Biochemist: Our target is an SCP2 domain-containing protein from Pseudomonadota, possibly just one domain of it, and the binder is an antibody Fv.

The target sequence: MTKQELVAKMQENQAWLPGKTVKLDFGGDEGAVLLDGKNNQVSESGDGAADTTIKVSWADWEAMANGQLDGMTAFMTGKLKVEGDMSNAMQLQGVLAKLR

The starting Fv: VH: QVQLQQSGPRLVRPSQTLSLTCAISGDSITAKYLIWSWIRQSPSRGLEWLGRTFYYEGWRNDYAVSVKSRITVNPDTSRNQFTLQLNSVTPEDTALYYCARAQMEDWKLLFVYWGQGTLVTVSS VL: QSALTQPASVSGSPGQSITISCTGTSSDIGSGILVSWYQQHPDKAPKVLLYDVSKRPSGVSSRFSGSKSGNTASLTISGLQAEDQADYHCSSSDSSSQQVFGGGTKLTVL

Backbone model:
């Protein structure tokens, strides 16, 4: 799955938290995706700040979106890091389950 | 019923290695979302988390920055127990040592089950 | 590693309310970081008193309540009773997978 295909799938499934912004930062050349619950929009992210930034490799994120790696395990093992509001990461676990 | 039973020496000389064992009953040490931890307590520093071991696709360890260069936490699945080794101890390592089970639930760590505590004195 | 700051001691009379604070940096206790409180009676291991800032486990009295604002969490004990005399520890997990505890507060019931 490409990043552009992911953005489309997330938009279709309304993969955001109402009133919150969450950035998925894949690092390096993979860039980031913004889950904008203030504008009900998923987009490829630029440099802007978000209420929560989740740092995870593309491979690990893809495994989570496919149900092969759960978010709590990714956090426990250091594959996933959270900056900002941690409660948004907790709530996204259910949103990511919809992509499976 | 989950129980953590500690054992090990109560007196250790400076520069030596402090070694403690925590035996687990009522859980498997490889259970998902369970994290096996060492915490110590002293009057001057209160509770101080030292490190942890847990199983996911192999054994993983995290250690407190303050002791990272001196600590090892080792699991033993055949005996369902885990150990603390703290090298090069000084009198500042004198403390009441606890093992504890942390549980990752909803992205938080709760220490619900604790060992009985072992007071370790480091002195000549 | 960062410690959460708690007052060393607090005291109150039976029936009063008291509050114990727990303050740290934004990375230790800031927005979205969940806080737990542990009660420890003499010669006993700590036990969970509150989790998720304000939630009580089964068996914990509603006299115990919690809140968090900015970088400070607060434990409030209403209707203070003699058995509340204990040490109280706040705890959080920081973003680097480190567990952080406060220095502890000794509560004396007068």
């Amino acid at each position: 799955m490409t990043k552009q295909e992911l953005v489309a799938k997330m938009q279709e499934n309304q993969a955001w938290l109402p009133g919150k912004t969450v950035k998925l930062d894949f690092g390096g050349d993979e860039g980031a995706v913004l889950l904008d619950g203030k504008n009900n929009q998923v987009s490829e992210s630029g440099d802007g700040a978000a209420d929560t930034t989740i740092k995870v490799s593309w491979a690990d994120w893809e495994a989570m979106a496919n149900g092969q790696l759960d978010g709590m395990t990714a956090f426990m093992t250091g594959k996933l890091k959270v900056e900002g509001d941690m409660s948004n990461a907790m709530q996204l676990q259910g949103v990511l389950a919809k992509l499976r | 019923q989950v129980q953590l039973q500690q054992s090990g020496p109560r007196l250790v000389r400076p520069s030596q290695t402090l070694s403690l064992t925590c035996a687990i009953s009522g859980d498997s040490i490889t259970a998902k979302y369970l994290i096996w931890s060492w915490i110590r307590q002293s009057p001057s520093r209160g509770l101080e988390w030292l490190g942890r071991t847990f199983y996911y696709e192999g054994w993983r360890n995290d250690y407190a920055v303050s002791v990272k260069s001196r600590i090892t936490v080792n699991p033993d699945t055949s005996r369902n127990q885990f150990t603390l080794q703290l090298n090069s101890v000084t009198p500042e390592d004198t403390a009441l040592y606890y093992c504890a089970r942390a549980q990752m639930e909803d992205w938080k760590l709760l220490f619900v089950y604790w060992g009985q505590g072992t007071l370790v004195t480091v002195s000549s | 590693q960062s410690a959460l700051t708690q007052p060393a001691s607090v005291s109150g009379s039976p029936g009063q309310s008291i509050t114990i604070s727990c303050t740290g940096t934004s990375s230790d206790i800031g927005s979205g970081i969940l806080v737990s409180w542990y009660q420890q009676h003499p010669d006993k291991a700590p036990k969970v008193l509150l989790y998720d800032v304000s939630k009580r486990p089964s068996g914990v009295s509603s006299r115990f309540s919690g809140s968090k604002s900015g970088n400070t969490a607060s434990l409030t004990i209403s209707g203070l009773q003699a058995e509340d005399q204990a040490d109280y520890h706040c705890s959080s997990s920081d973003s680097s997978s480190q567990q952080v505890f406060g220095g502890g507060t000794k509560l004396t019931v007068l």

Where do they meet?

Structural biologist: At a largely helical, nonpolar patch that includes target Met72, Phe75, Met76 and Met90, with Asp70 in an adjoining loop. Numbering runs sequentially along each chain, not by an antibody scheme. Every structure and binding outcome here is computed from a model of the interface, not measured.

Biochemist: The first design takes VH Trp107 to Ser. This CDR-H3 tryptophan lies against target Gly71, Met72, Phe75, Leu80, Ala89 and Met90 and hydrogen-bonds to Gln93. What happens?

Structural biologist: It comes out behind the start in the prediction. No reliable binding arrangement emerges, but serine is probably too small and polar to cover that surface.

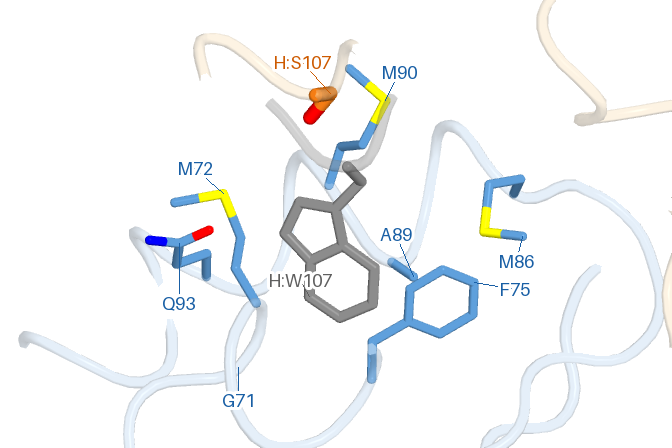
VH Trp107 (gray) to Ser (orange), overlaid on the earlier pose, with target residues including Met72, Phe75 and Gln93 in blue. Throughout, dashed lines are the polar contacts of just the one model drawn; the text goes by what most predictions agree on, which may be fewer bonds.

Biochemist: What about VH Phe54 to Thr, in CDR-H2? The ring rests on target Met76 and Thr77.

Structural biologist: The calculation disfavors it and leaves the docking uncertain. A flat ring likely suits methionine better than a short, polar side chain does.

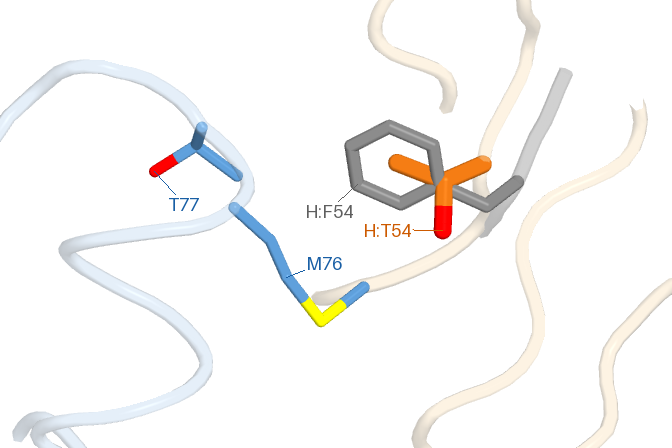
VH Phe54 to Thr, beside target Met76 and Thr77.

Biochemist: Next come VH Tyr33 to Asp, VH Asp106 to Pro and VL Ser31 to Arg. The tyrosine hydrogen-bonds to target Asp70 and touches Met72. The aspartate grazes target Met72 and Met90, and the serine grazes Gly84 through Met86.

Structural biologist: Together they score below the start, with no dependable geometry. A negative charge near target Asp70 could be repelled, and proline could distort CDR-H3, but the effects can't be separated.

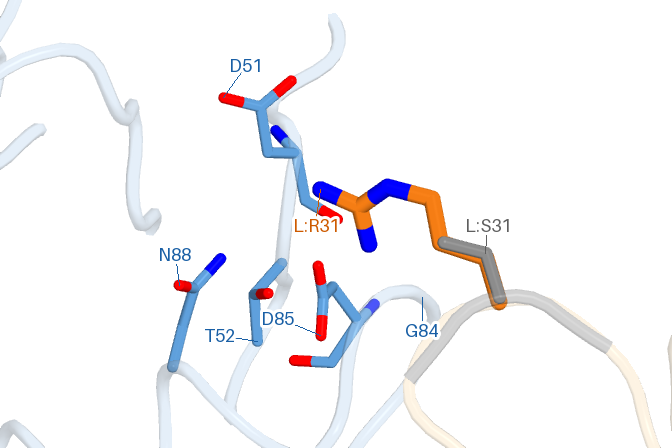
VL Ser31 to Arg, overlaid on the earlier pose near target Gly84, Asp85 and Asn88.

Biochemist: And VH Trp107 to Ile, on that surface around target Met72 and Phe75?

Structural biologist: That is expected to reduce affinity. The new contacts are uncertain, but being hydrophobic is apparently not enough without a ring's breadth.

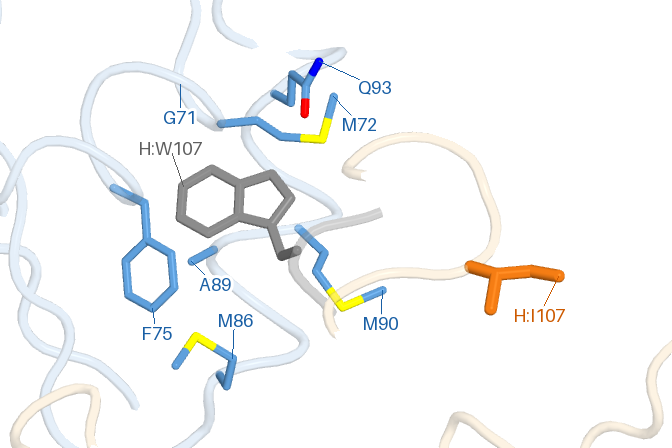
VH Trp107 to Ile, overlaid on the earlier pose near target Met72, Phe75 and Met90.

Biochemist: Another design combines VH Arg52 to Thr, VH Glu57 to Asp and VL Gly32 to Asn. The originals only brush the target, at Met76, Lys79 and Asp85 through Ser87, respectively.

Structural biologist: It is predicted to be damaging, so the start remains the working design. The Fv can't be placed with confidence, and such faint contacts don't explain the result.

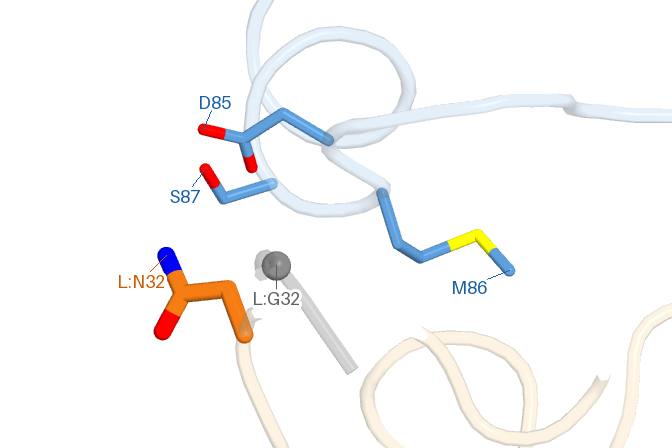
VL Gly32 to Asn, overlaid on the earlier pose beside target Asp85, Met86 and Ser87.

Biochemist: Take VH Tyr56 to Val, VH Trp107 to Tyr and VL Ile33 to Trp. Tyr56 touches target Leu69 and Thr73, Trp107 covers the patch around Phe75, and Ile33 just reaches Met86.

Structural biologist: This comes out ahead in the prediction and becomes the working design. VH Val56 meets target Thr73, Met76 and Thr77, while VH Tyr107 keeps much of the packing and the Gln93 hydrogen bond. VL Trp33, in CDR-L1, lies against target Phe75 and Met86. Wider nonpolar coverage may help, though this design alone singles out no replacement.

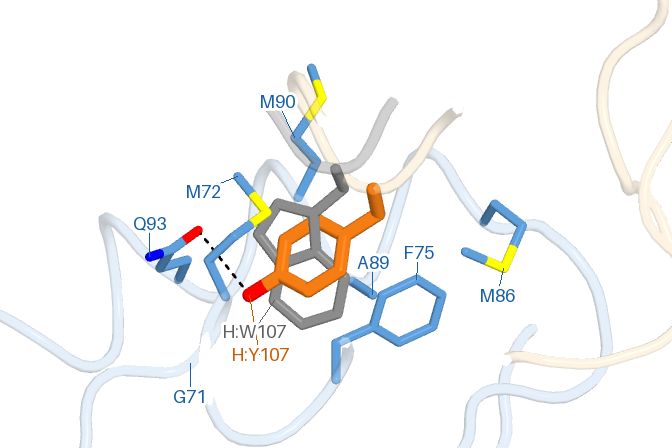
VH Trp107 to Tyr, among target Met72, Phe75, Met86 and Gln93.

Biochemist: What if we return VH Tyr107 to Trp? The tyrosine spans target Met72, Phe75, Met86 and Met90 and bonds to Gln93.

Structural biologist: The prediction is about level, so tyrosine stays. Tryptophan loses that bond but reaches target Leu80, Val82 and Ala89. Either ring seems to serve, suggesting the preceding gain comes from one or both of the other replacements.

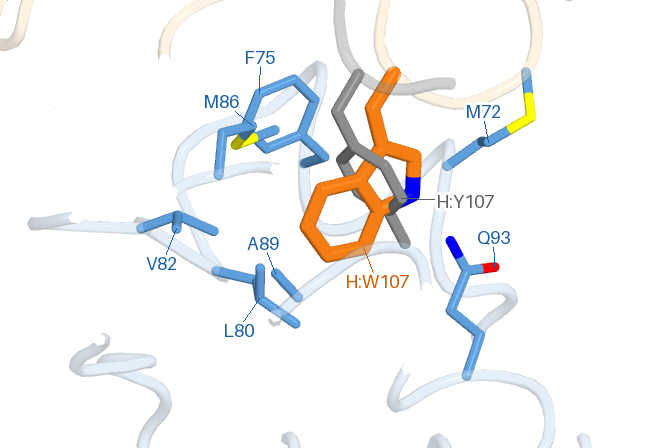
VH Tyr107 to Trp, with target Phe75, Leu80, Val82 and Ala89.

Biochemist: Now VH Ile35 to Ala, VH Asp106 to Ile and VL Trp33 to Met. The isoleucine contacts target Met76, the aspartate skims Met72 and Met90, and the tryptophan covers Phe75 and Met86.

Structural biologist: The combination is disfavored by the calculation and gives no trustworthy complex. Shrinking two packing side chains could be responsible, though the CDR-H3 replacement may also contribute.

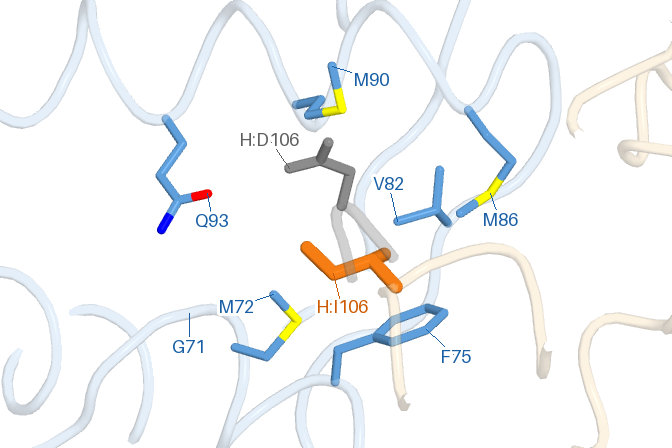
VH Asp106 to Ile, overlaid on the earlier pose near target Met72, Phe75 and Met90.

Biochemist: How does VH Tyr107 to Val fare, given the tyrosine's packing around target Phe75 and its bond to Gln93?

Structural biologist: It scores below the working design. Valine retains only target Phe75 and Met86. As with serine and isoleucine, the side chain seems too small to span the patch.

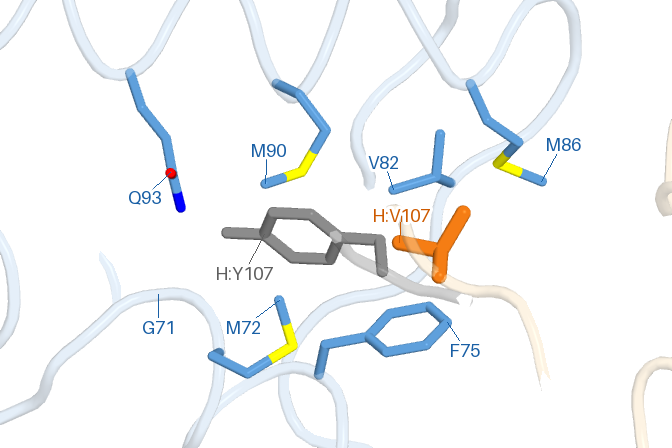
VH Tyr107 to Val, with target Met72, Phe75, Met86 and Gln93.

Biochemist: In CDR-H2, consider VH Arg60 to Leu. The arginine leans on target Thr77.

Structural biologist: It is predicted to be tolerated, with no real gain, and isn't kept. Leucine also touches Thr77, and VH Tyr107 adds a hydrogen bond to the target Gly71 backbone. The charge appears dispensable in this pose.

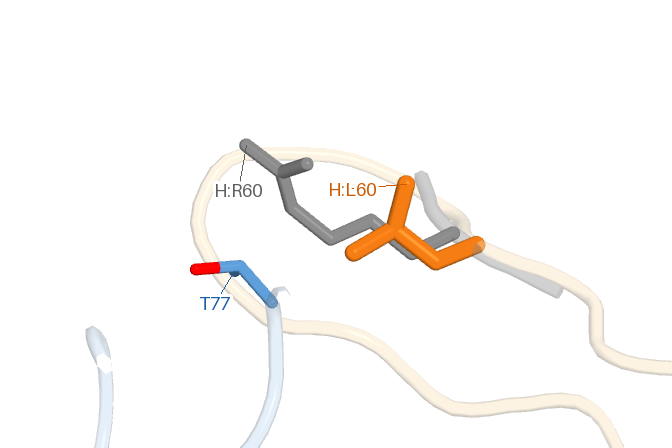
VH Arg60 to Leu, beside target Thr77.

Biochemist: And VH Arg52 to Tyr? Here the arginine has no consistent partner on the target.

Structural biologist: Predicted affinity is essentially unchanged, and arginine stays. Tyrosine finds no lasting contact either, which is presumably why.

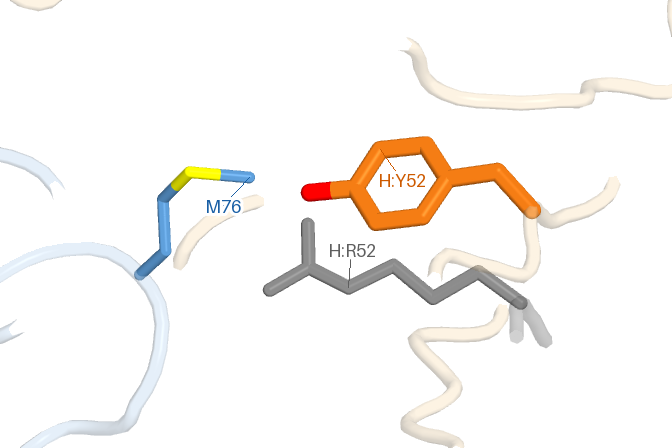
VH Arg52 to Tyr, shown with target Met76.

Biochemist: What about VL Ser93 to Leu, in CDR-L3? That serine also lacks a stable target contact.

Structural biologist: It is expected to enhance affinity greatly, and it joins the working design. Leucine only grazes target Met72, Phe75 and Met76, but the Fv shifts. VH Arg52 now meets target Met76, while VH Arg60 and Tyr107 hydrogen-bond to the backbones of Thr77 and Gly71, respectively. VH Lys32 and Tyr33 give up their salt bridge and hydrogen bond to target Asp70. The benefit probably owes more to this reseating than to leucine's own contacts.

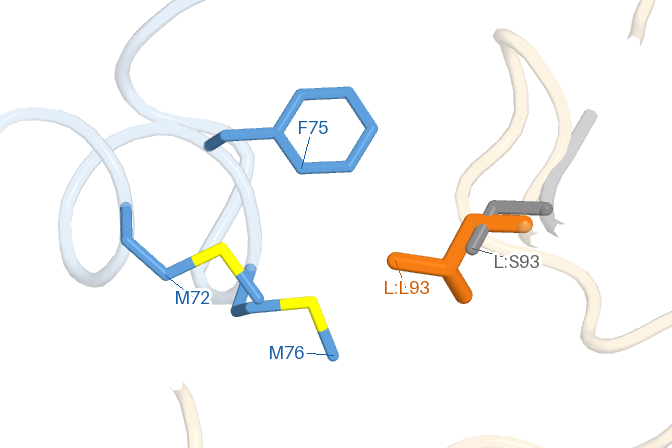
VL Ser93 to Leu, with the earlier binder overlaid on the new pose, near target Met72, Phe75 and Met76.

Biochemist: Then VH Arg60 to Tyr, VH Glu105 to Leu and VL Trp33 to Met. The arginine bonds to the backbone of target Met76 and Thr77, the glutamate brushes Met72, and the tryptophan rests on Phe75 and Met86.

Structural biologist: That design falls far behind in the prediction. VH Tyr60 lacks the backbone bonds, VL Met33 keeps only target Met86, and VH Leu105 still hardly reaches Met72. Bonds to target Asp70 return, but apparently can't offset the losses.

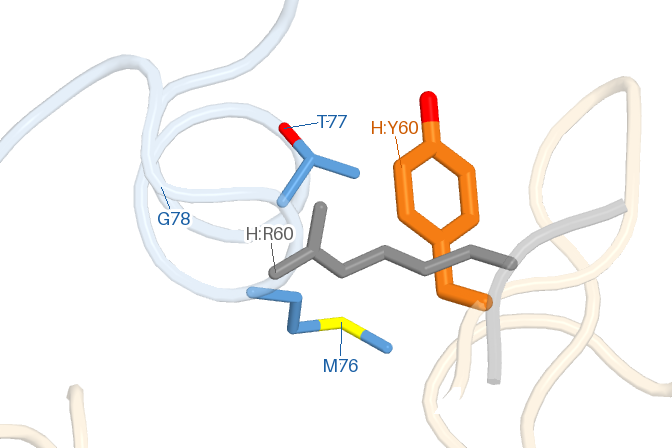
VH Arg60 to Tyr, near target Met76, Thr77 and Gly78.

Biochemist: Back in CDR-L3, how about VL Ser95 to Gly? The serine lightly touches target Phe75 and Val82.

Structural biologist: The calculation strongly disfavors it. Glycine still grazes Phe75, and losing a faint Val82 contact hardly explains so much. Added loop flexibility is one possibility.

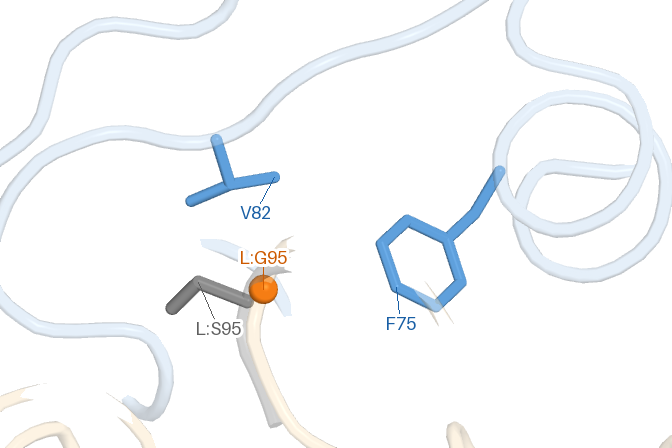
VL Ser95 to Gly, near target Phe75 and Val82.

Biochemist: And VH Arg60 to Tyr alone, where arginine bonds to the target backbone at Met76 and Thr77?

Structural biologist: It scores below the working design. Tyrosine touches Thr77 without those bonds, and VH Val56 and Leu109 lose contact with target Thr77 and Met72, respectively. Since leucine is tolerated before the shift, arginine's value may depend on the pose, or tyrosine may simply fit poorly.

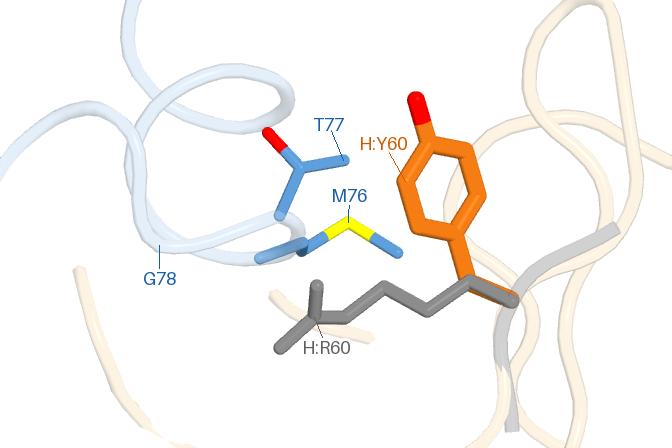
VH Arg60 to Tyr, alongside target Met76, Thr77 and Gly78.

Biochemist: What does VH Tyr107 to Trp do in this background? The tyrosine bonds to the target Gly71 backbone and contacts Met72, Phe75, Met86, Met90 and Gln93.

Structural biologist: Here it is predicted to be advantageous, and it is carried forward. Tryptophan drops the hydrogen bond and the Gln93 contact but keeps the other packing. Its larger face may fit the shifted pose better, though the contacts alone don't establish that.

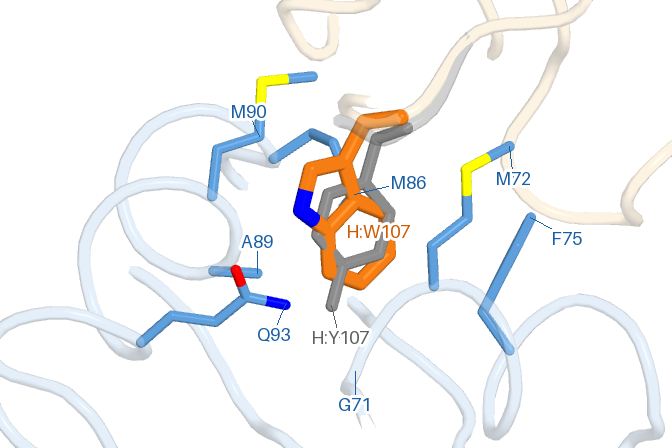
VH Tyr107 to Trp, among target Gly71, Met72, Phe75, Met86 and Met90.

Biochemist: Consider VH Tyr33 to Trp, VH Phe54 to Arg and VH Leu109 to Phe. The tyrosine skims target Asp70 and Thr73, and the other two press against Met76.

Structural biologist: A large loss of affinity is predicted, with no convincing pose. Charge or extra bulk could disrupt the packing around Met76, but no single replacement can be blamed.

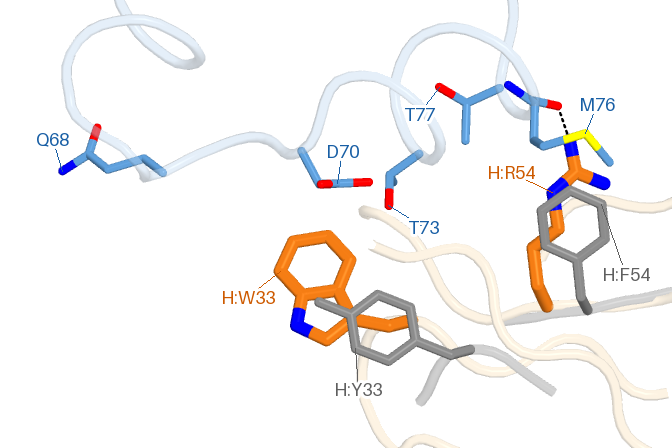
VH Phe54 to Arg and VH Tyr33 to Trp, with target Asp70, Thr73, Met76 and Thr77.

Biochemist: And VL Trp33 to Met by itself, where the ring covers target Phe75 and Met86?

Structural biologist: It scores far below the working design. Methionine reaches both residues, and VL Leu34 and Leu93 even gain packing against target Met72 and Phe75, respectively. A thin, flexible chain probably can't substitute for a broad, rigid ring, even with the same partners.

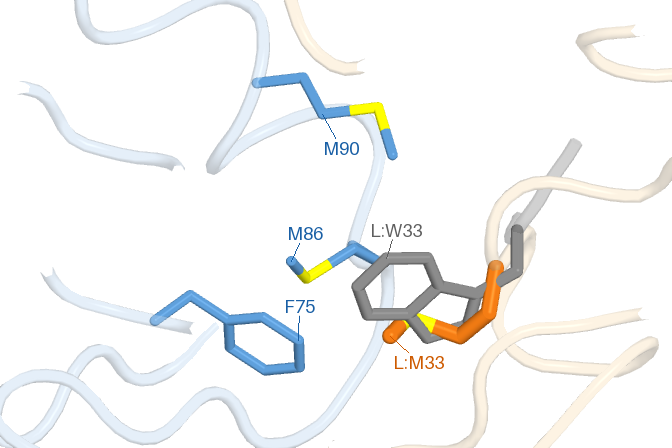
VL Trp33 to Met, with target Phe75, Met86 and Met90.

Biochemist: Which design is best overall?

Structural biologist: The one carrying VH Tyr56 to Val, VL Ile33 to Trp and VL Ser93 to Leu, with VH Trp107 restored. It comes out far ahead of the start in the prediction, and its interface is modeled with confidence.

Its sequence: VH: QVQLQQSGPRLVRPSQTLSLTCAISGDSITAKYLIWSWIRQSPSRGLEWLGRTFYVEGWRNDYAVSVKSRITVNPDTSRNQFTLQLNSVTPEDTALYYCARAQMEDWKLLFVYWGQGTLVTVSS VL: QSALTQPASVSGSPGQSITISCTGTSSDIGSGWLVSWYQQHPDKAPKVLLYDVSKRPSGVSSRFSGSKSGNTASLTISGLQAEDQADYHCSSLDSSSQQVFGGGTKLTVL

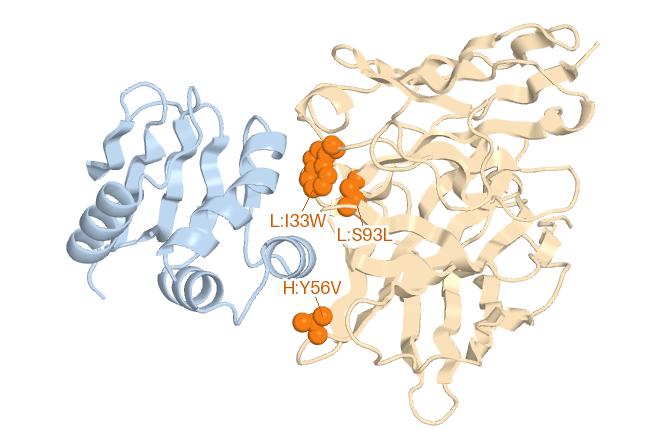
The whole final complex, with the target pale blue, the binder pale orange and side chains that differ from the start as orange spheres.

Biochemist: So what does this target want from a binder?

Structural biologist: The predictions favor broad aromatic faces against target Phe75 and the surrounding methionines, with tryptophan at VL 33 and VH 107, where tyrosine is the runner-up. They also favor leucine at VL 93, apparently for how it seats the Fv, and serine over glycine at VL 95.

In the favored design, VH Arg52, Phe54, Met104 and Leu109 surround target Met76, VH Val56 meets Thr77, and VH Arg60 bonds to the backbone of both. VL Ser31 makes a backbone hydrogen bond with target Met86, and VL Leu34 touches Met90. Bonds to target Asp70 appear expendable.

The calculations argue against small or aliphatic residues at VH 107, threonine at VH 54, methionine at VL 33 and tyrosine at VH 60. They also suggest revisiting a neutral replacement whenever the pose moves.